Designing a nanobody against a TfoX/Sxy family protein

The target is a TfoX/Sxy family protein from Xanthomonadaceae, possibly a single domain of it.

Target sequence: MSADLIGHLRDLFAPMGTLTARAMFGGHGLYLDGLLVGVFIEDALYLKVDAHTQPDFEAAGCAPYVYGLTDKPLTMSYWSVPEDAMDSPQAMQPWARRAIEAALRKPVKKPAARKPRGRTR

Starting nanobody: QVQLVETGGGLVQPGGSLRLSCTASGFTFSDSIMNWVRQAPGKGLEWLSRIAGRTGRTKYADSVKGRFTISRDNAKNTLYLQMNSLQPDDTAVYFCAREEVDGPMPMEEGASWGQGTQVTVSS

Co-folded model of the target and the binder:
């Protein structure tokens, strides 16, 4: 089920690069040639969005992923895609391009993290 | 400094139950989103469940929904995983993990981890 959908996502993004998925809490991070461009959470795709691209997603009727926990809305920077974007690589391409551009514009904050004793990737 | 210590693992027969505990120190536990993650032999990390700090809202991976229950006791700084109807496929090292940053990130980069506790389900 999930593997079929990840395979489909790989095909949709193939013109833009090699899509890989890495496990994260609650879902998967989606990387295009090592760049985090989206997340797959709760059986849905959300793409990286910033202030430059957000109006395009809003105009298309897309919505931000709202962390289902009320403490801090974490996810205003990841938004759904229009339904037809899932139909073909051509339909996905403008949204994927916007996600890549948003991801390239954002400086990455370094997390303070302790890793498990045994490495897992 | 942050410490997470998992306990309660062991050997159990198929169909059995175990309760795992994770004792936390070095941070405000009641504000933290906590997770259970496992790693089966020869496999990658598998996220299992998440619980919010203040609201207590929970989420489960489909693979464990209905069999596993995450809970927390904020007064004791302790996270729990009740595991029922265990099968050999549940054999793994089980880790508790604290999410540390805003936004999506790989588990190995965006969390504090315990050392894990072994669960073995075998006849």
């Amino acid at each position: 089920m999930s593997a079929d959908l990840i395979g489909h996502l790989r095909d949709l993004f193939a013109p833009m690069g090699t899509l890989t998925a890495r496990a994260m809490f609650g879902g998967h991070g989606l990387y295009l040639d090592g760049l985090l461009v989206g997340v797959f959470i709760e059986d849905a795709l959300y793409l990286k969005v910033d202030a430059h691209t957000q109006p395009d997603f809003e105009a298309a009727g897309c919505a931000p992923y709202v962390y289902g926990l009320t403490d801090k809305p974490l996810t205003m920077s990841y938004w759904s895609v229009p339904e037809d974007a899932m139909d073909s690589p051509q339909a996905m391409q403008p949204w994927a391009r916007r996600a890549i551009e948003a991801a390239l514009r954002k400086p990455v904050k370094k997390p303070a993290a302790r890793k498990p004793r045994g490495r897992t990737r | 400094q942050v410490q997470l210590v998992e306990t309660g693992g062991g050997l159990v027969q198929p169909g059995g139950s175990l309760r795992l505990s994770c004792t936390a120190s070095g941070f405000t536990f009641s504000d933290s989103i906590m997770n259970w993650v496992r790693q089966a032999p020869g496999k990658g990390l598998e996220w299992l469940s998440r619980i919010a700090g203040r609201t207590g809202r929970t989420k489960y991976a489909d693979s464990v929904k209905g069999r596993f229950t995450i809970s927390r006791d904020n007064a004791k700084n302790t996270l729990y995983l009740q595991m029922n109807s265990l099968q050999p496929d549940d054999t793994a090292v089980y880790f508790c993990a604290r999410e540390e940053v805003d936004g999506p990130m790989p588990m190995e980069e965006g969390a504090s981890w315990g050392q894990g506790t072994q669960v073995t389900v075998s006849s």

The site combines target strand residues, including Arg22, Met24 and Val39, with loops carrying Phe25, Tyr67, Leu69, Asp71, Met76 and Tyr78. Numbering runs sequentially along each chain and follows no antibody scheme.

All structures here are computed, and each mutation's effect is inferred from the predicted interface, with nothing measured. Each step mutates the baseline, the best design so far. The first baseline is the starting nanobody, which has no reliable placement on the target.

1. What happens when Glu100 goes to Phe and Glu108 to Ile in the binder's CDR3 loop? Neither glutamate has assignable contacts. Result: predicted affinity falls. Trading two charges for hydrophobic groups leaves the placement uncertain, so no contacts explain the drop.

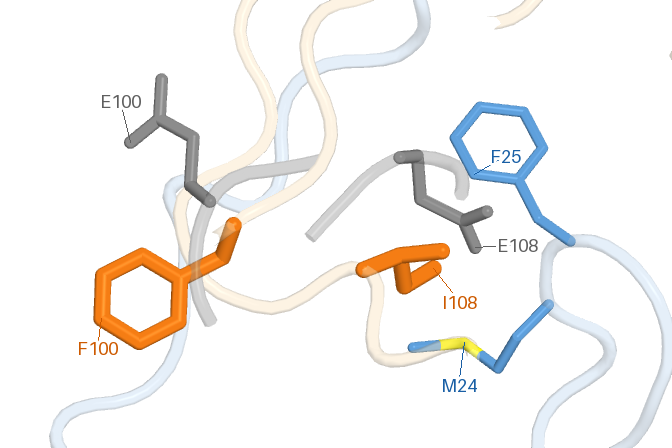
Glu100 to Phe and Glu108 to Ile near target Met24 and Phe25, with old side chains gray, new ones orange and target residues blue. Only one of the repeated predictions is pictured each time, with dashes for its possible hydrogen bonds; a bond that most other predictions lack is treated as absent in the text.

2. What about Arg50 to Asn and Ala52 to Ser in CDR2, with Pro106 to Asn in CDR3? Their original contacts are also unknown. Result: this is expected to be a weaker binder. It still finds no dependable position, and the starting design stays.

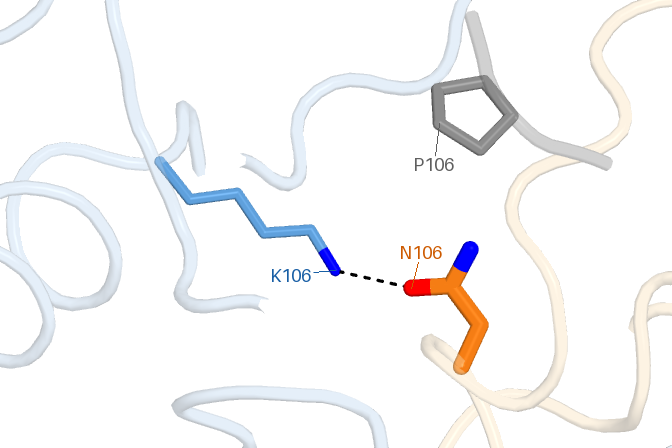
Pro106 to Asn, shown with target Lys106.

3. How does the unplaced nanobody respond to Glu100 to Tyr and Gly103 to Glu? Result: the modelled interaction gets stronger, and both mutations enter the baseline. A pose emerges in which Glu103 grazes target Met76 and Tyr100 has no consistent partner. Such sparse contacts explain little, though the pair may help shape CDR3.

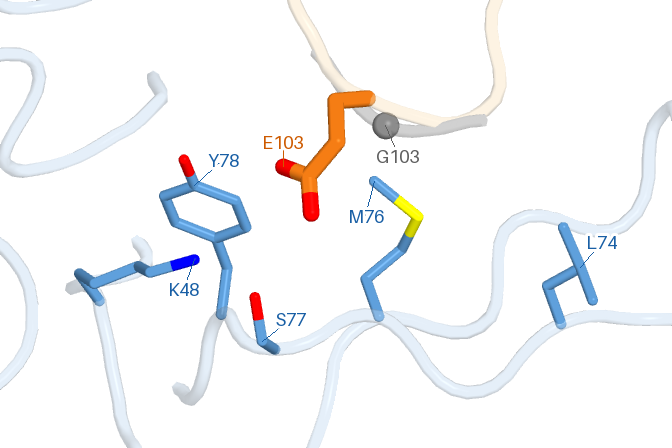
Gly103 to Glu among target Lys48, Leu74, Met76 and Tyr78.

4. What do Pro104 to Gln and Ala111 to Ser do? In CDR3, Pro104 rests against target Met24, Val39, Met76 and Tyr78, and Ala111 against target Phe25. Result: predicted affinity decreases. The pose becomes uncertain, plausibly because both mutations bring polar groups to largely hydrophobic surfaces.

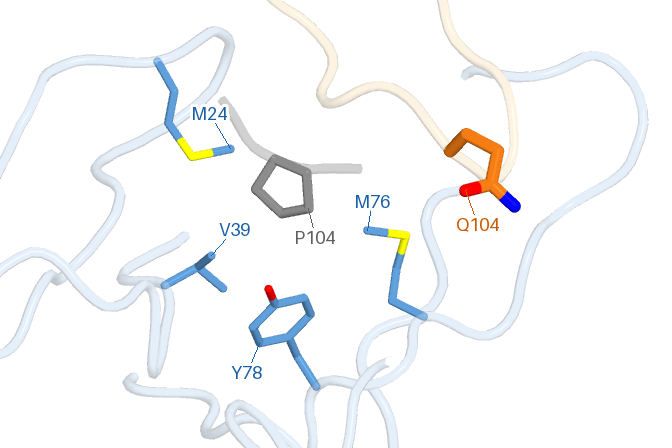
Pro104 to Gln, with target Met24, Val39, Met76 and Tyr78.

5. What if Pro104 goes to Leu, alongside Glu99 to Lys? Pro104 fills that same patch, while Glu99 touches target Phe25 and hydrogen-bonds to Tyr67. Result: the pair is predicted to diminish binding. No reliable pose remains. Leucine is hydrophobic but lacks proline's backbone constraint, and the charge reversal may disrupt the hydrogen bond. Either could be responsible.

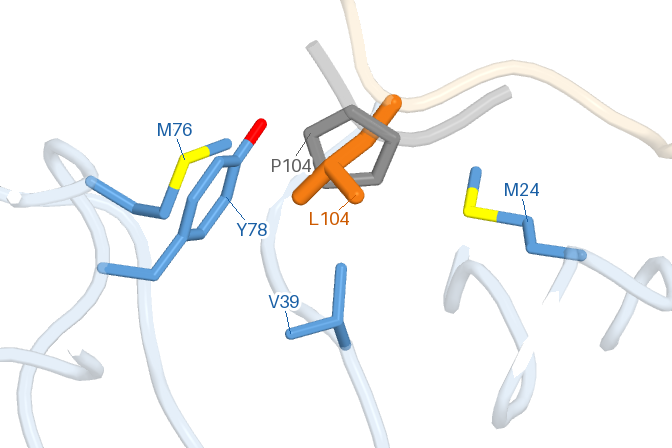
Pro104 to Leu, with target Met24, Val39, Met76 and Tyr78.

6. How do Arg50 to Lys and Met105 to Ala fare? Arg50 lies against target Phe25 and Leu69, and Met105 brushes target Met24. Result: predicted affinity rises sharply, giving a new baseline. The pose shifts, with Lys50 keeping both contacts and adding hydrogen bonds to target Tyr67 and the Phe25 backbone. Binder Glu99 now packs against that tyrosine too, while Ala105 still only skims Met24. The shorter lysine may fit these polar partners better, although trimming position 105 could also contribute.

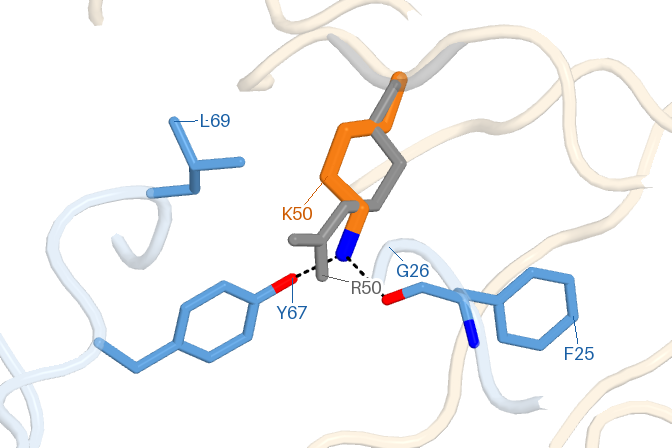
Arg50 to Lys beside target Phe25, Gly26, Tyr67 and Leu69.

7. What follows from Lys50 to Tyr and Ala105 to Met? Lys50 makes the hydrogen bonds just described, and Ala105 lightly meets target Met24. Result: the modelled interaction gets much weaker. In a shifted pose, Tyr50 contacts only target Gly26, while binder Ile33 and Val101 lose target Leu69 and Thr70, respectively. Met105 remains peripheral. A bulky ring probably cannot reproduce lysine's bonding geometry.

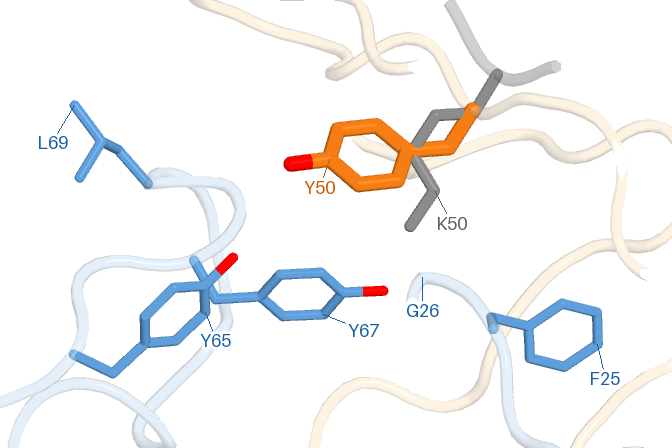
Lys50 to Tyr, with target Phe25, Gly26, Tyr67 and Leu69.

8. What about Lys50 to Arg, Tyr100 to Leu and Asp102 to Leu? Lys50 links target Phe25 and Tyr67, Tyr100 has no regular contact, and Asp102 grazes target Lys109. Result: predicted affinity falls steeply. Arg50 keeps the Tyr67 hydrogen bond but lacks the one to the Phe25 backbone. Leu102 meets target Tyr67 and Thr70, which lose packing from binder Glu99 and Ile33, and binder Asp62 approaches the like-charged target Asp43. The missing backbone bond is one plausible cause.

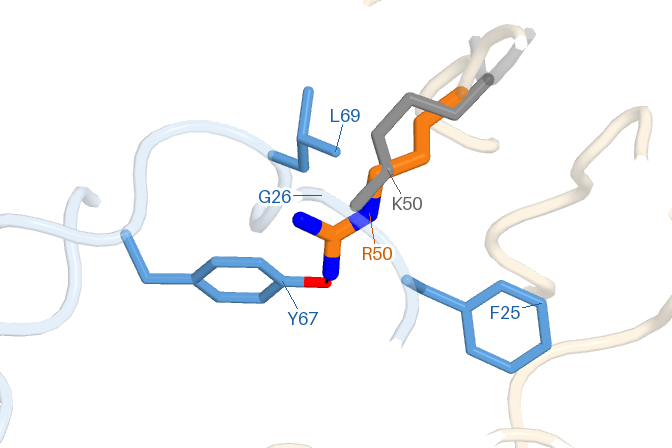
Lys50 to Arg, with target Phe25, Gly26, Tyr67 and Leu69.

9. How does Asp102 to Leu behave with Arg54 to Tyr? Asp102 is at the interface's edge, while Arg54 in CDR2 forms a salt bridge with target Asp71. Result: the variant is expected to be a weaker binder. Tyr54 scarcely reaches Asp71. Leu102 settles against target Thr70 and Leu74, but binder Glu99 and Val101 lose packing on that loop. These losses and the broken salt bridge likely outweigh the leucine's contacts.

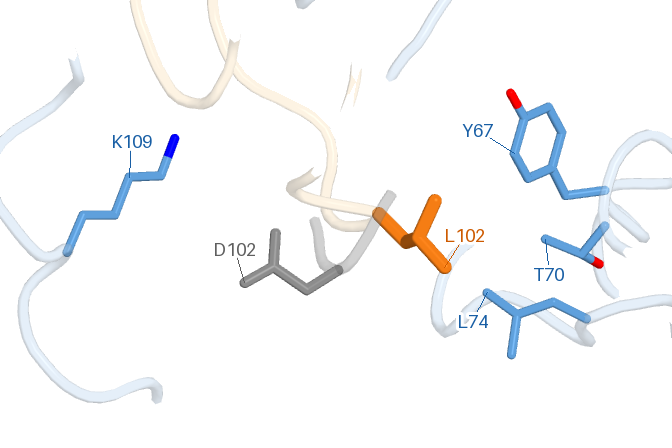
Asp102 to Leu among target Tyr67, Thr70, Leu74 and Lys109.

10. What do Ala105 to Val and Pro106 to Leu bring? Ala105 skims target Met24, and Pro106 leans on target Arg22. Result: predicted affinity decreases greatly. The pose moves, putting Val105 against target Ile41 and Tyr67, and Leu106 against target Met24, Val39 and Tyr78. Binder Pro104 loses most of its patch, suggesting that the larger side chains displace it into a poorer arrangement.

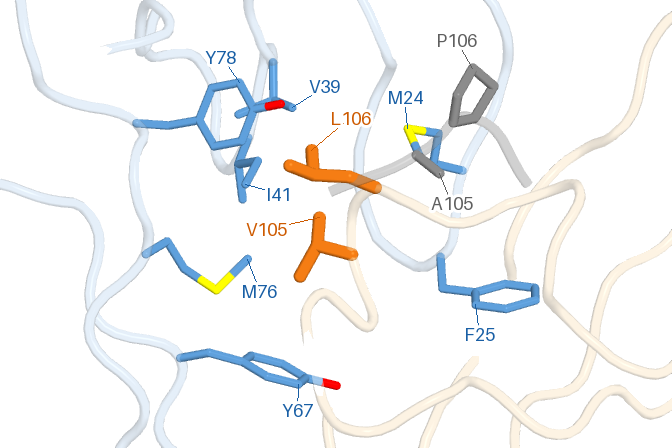
Ala105 to Val and Pro106 to Leu, with target Met24, Val39, Ile41, Tyr67 and Tyr78.

11. What happens with Glu108 to Asp and Gly110 to Ser? Glu108 brushes the target's Arg22 and C-terminal tail, and Gly110 just reaches target Phe25. Result: the modelled interaction gets weaker. Asp108 gains a salt bridge with Arg22, and Ser110 keeps the faint Phe25 contact, so the contacts do not explain the decline.

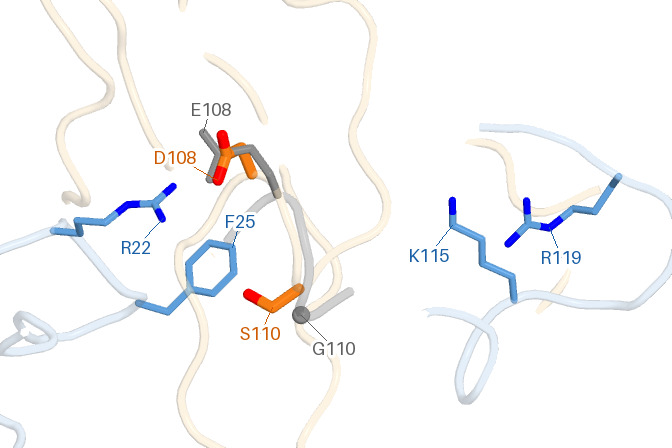
Glu108 to Asp and Gly110 to Ser, with target Arg22, Phe25 and Lys115.

12. What about Asn35 to Tyr in CDR1, with Pro106 to Leu and Ala111 to Phe? Asn35 and Ala111 both touch target Phe25, and Pro106 touches target Arg22. Result: the trio is predicted to diminish binding severely. The nanobody can no longer be placed reliably. Two added rings may crowd out Phe25, and Leu106 may again disturb CDR3.

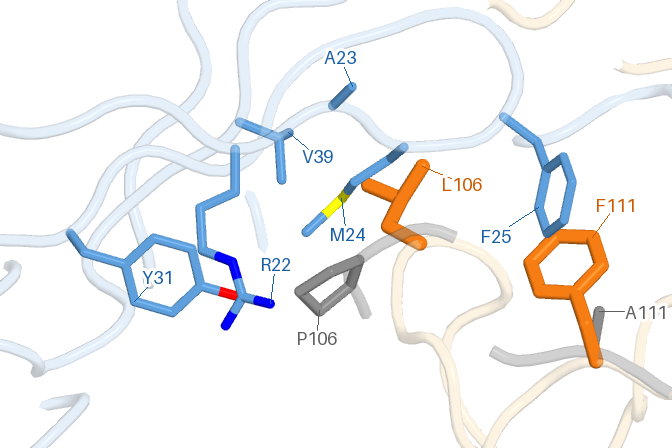
Pro106 to Leu and Ala111 to Phe, with target Arg22, Met24 and Phe25.

13. How does Pro106 to Ala combine with Glu108 to Asp? Both original residues meet target Arg22, the glutamate only lightly. Result: predicted affinity falls. Ala106 keeps its contact, and Asp108 again makes the salt bridge. Lost proline rigidity or the shorter acid may be costly, but neither is tested alone.

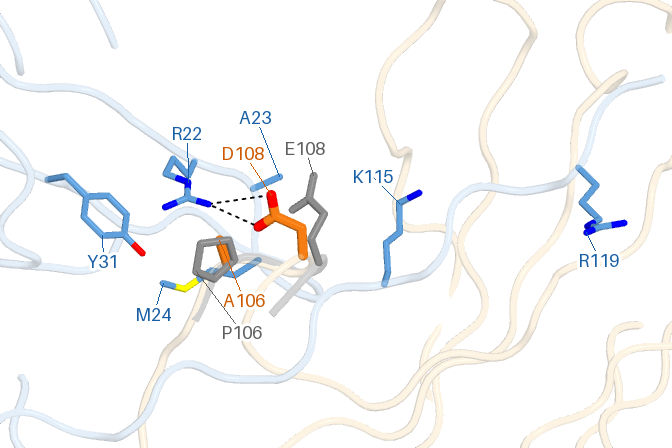
Pro106 to Ala and Glu108 to Asp, with target Arg22, Ala23 and Met24.

14. What comes of Asp31 to Asn, Ala52 to Ser and Asp102 to Gly? Asp31 in CDR1 sits near the like-charged target Asp71, Ala52 rests on target Leu69, and Asp102 grazes target Lys109. Result: predicted affinity increases, and all three join the baseline. Asn31 lightly touches Asp71, Ser52 keeps Leu69, and Gly102 skims target Met76. Binder Glu103 gains packing against target Lys106, while binder Val101 loses target Tyr67. Reduced charge repulsion is a plausible reason, though no mutation can take sole credit.

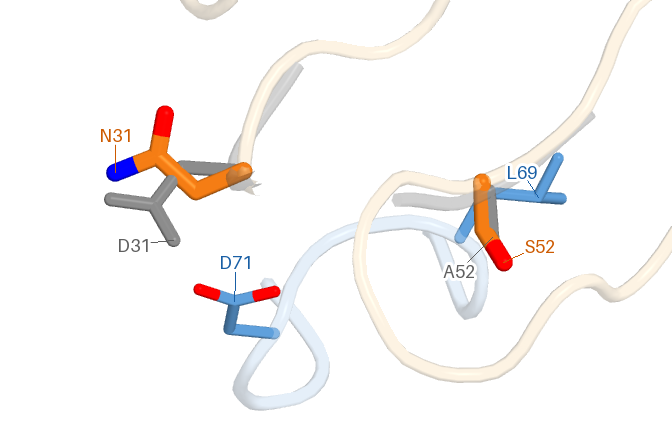
Asp31 to Asn and Ala52 to Ser beside target Leu69 and Asp71.

15. What do Asn35 to Tyr and Lys50 to Met do? Both original residues contact target Phe25, and Lys50 also engages target Tyr67 and Leu69. Result: this is expected to be a far weaker binder. Its placement is uncertain. Methionine cannot donate lysine's side-chain hydrogen bonds, and tyrosine may again crowd Phe25.

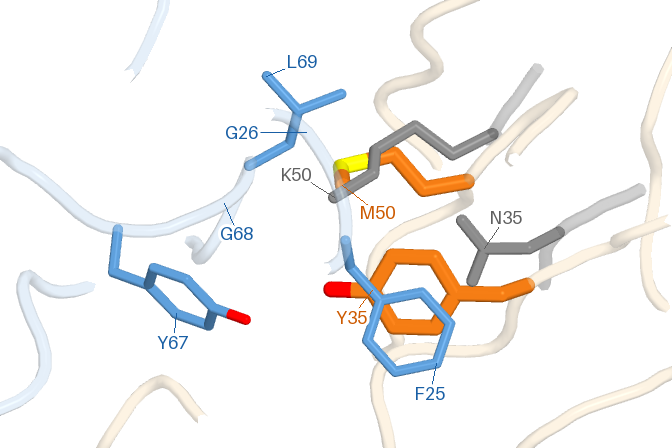
Asn35 to Tyr and Lys50 to Met, with target Phe25, Tyr67 and Leu69.

The best design comes from step 14, with predicted affinity far above the start. It carries Asp31 to Asn, Arg50 to Lys, Ala52 to Ser, Glu100 to Tyr, Asp102 to Gly, Gly103 to Glu and Met105 to Ala.

Final sequence: QVQLVETGGGLVQPGGSLRLSCTASGFTFSNSIMNWVRQAPGKGLEWLSKISGRTGRTKYADSVKGRFTISRDNAKNTLYLQMNSLQPDDTAVYFCAREYVGEPAPMEEGASWGQGTQVTVSS

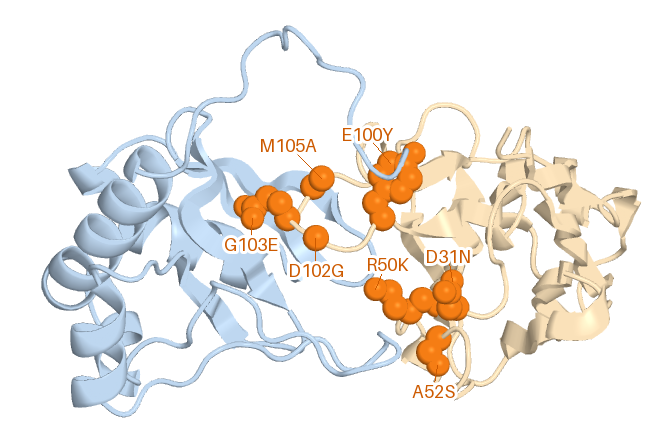
The final complex, with the target pale blue, the binder pale orange and side chains that differ from the start as orange spheres.

The predictions favor a binder that cradles target Phe25, using compact Asn35, Ala97 and Ala111 alongside hydrophobic Val37, Trp47, Met107 and Trp113. Binder Lys50 supplies hydrogen bonds to the target's Phe25 backbone and Tyr67, and binder Glu99 also bonds to that tyrosine. The binder's rigid Pro104 covers target Met24, Val39, Met76 and Tyr78, while its hydrophobic Ile33 lies against target Tyr67, Leu69 and Thr70.

Around this core, the modelled interface pairs opposite charges: binder Lys59 with target Glu42, binder Glu103 with target Lys106, and binder Glu109 with target Arg22. Near target Asp71, the favored binder has Arg54 and a neutral residue at 31.

Because mutations come in groups, each warning is tentative. The predictions argue against aromatic rings at binder positions 35 and 111, replacing Lys50, Pro104 or Pro106, shortening Glu108, and adding hydrophobic bulk to CDR3 where it displaces existing contacts.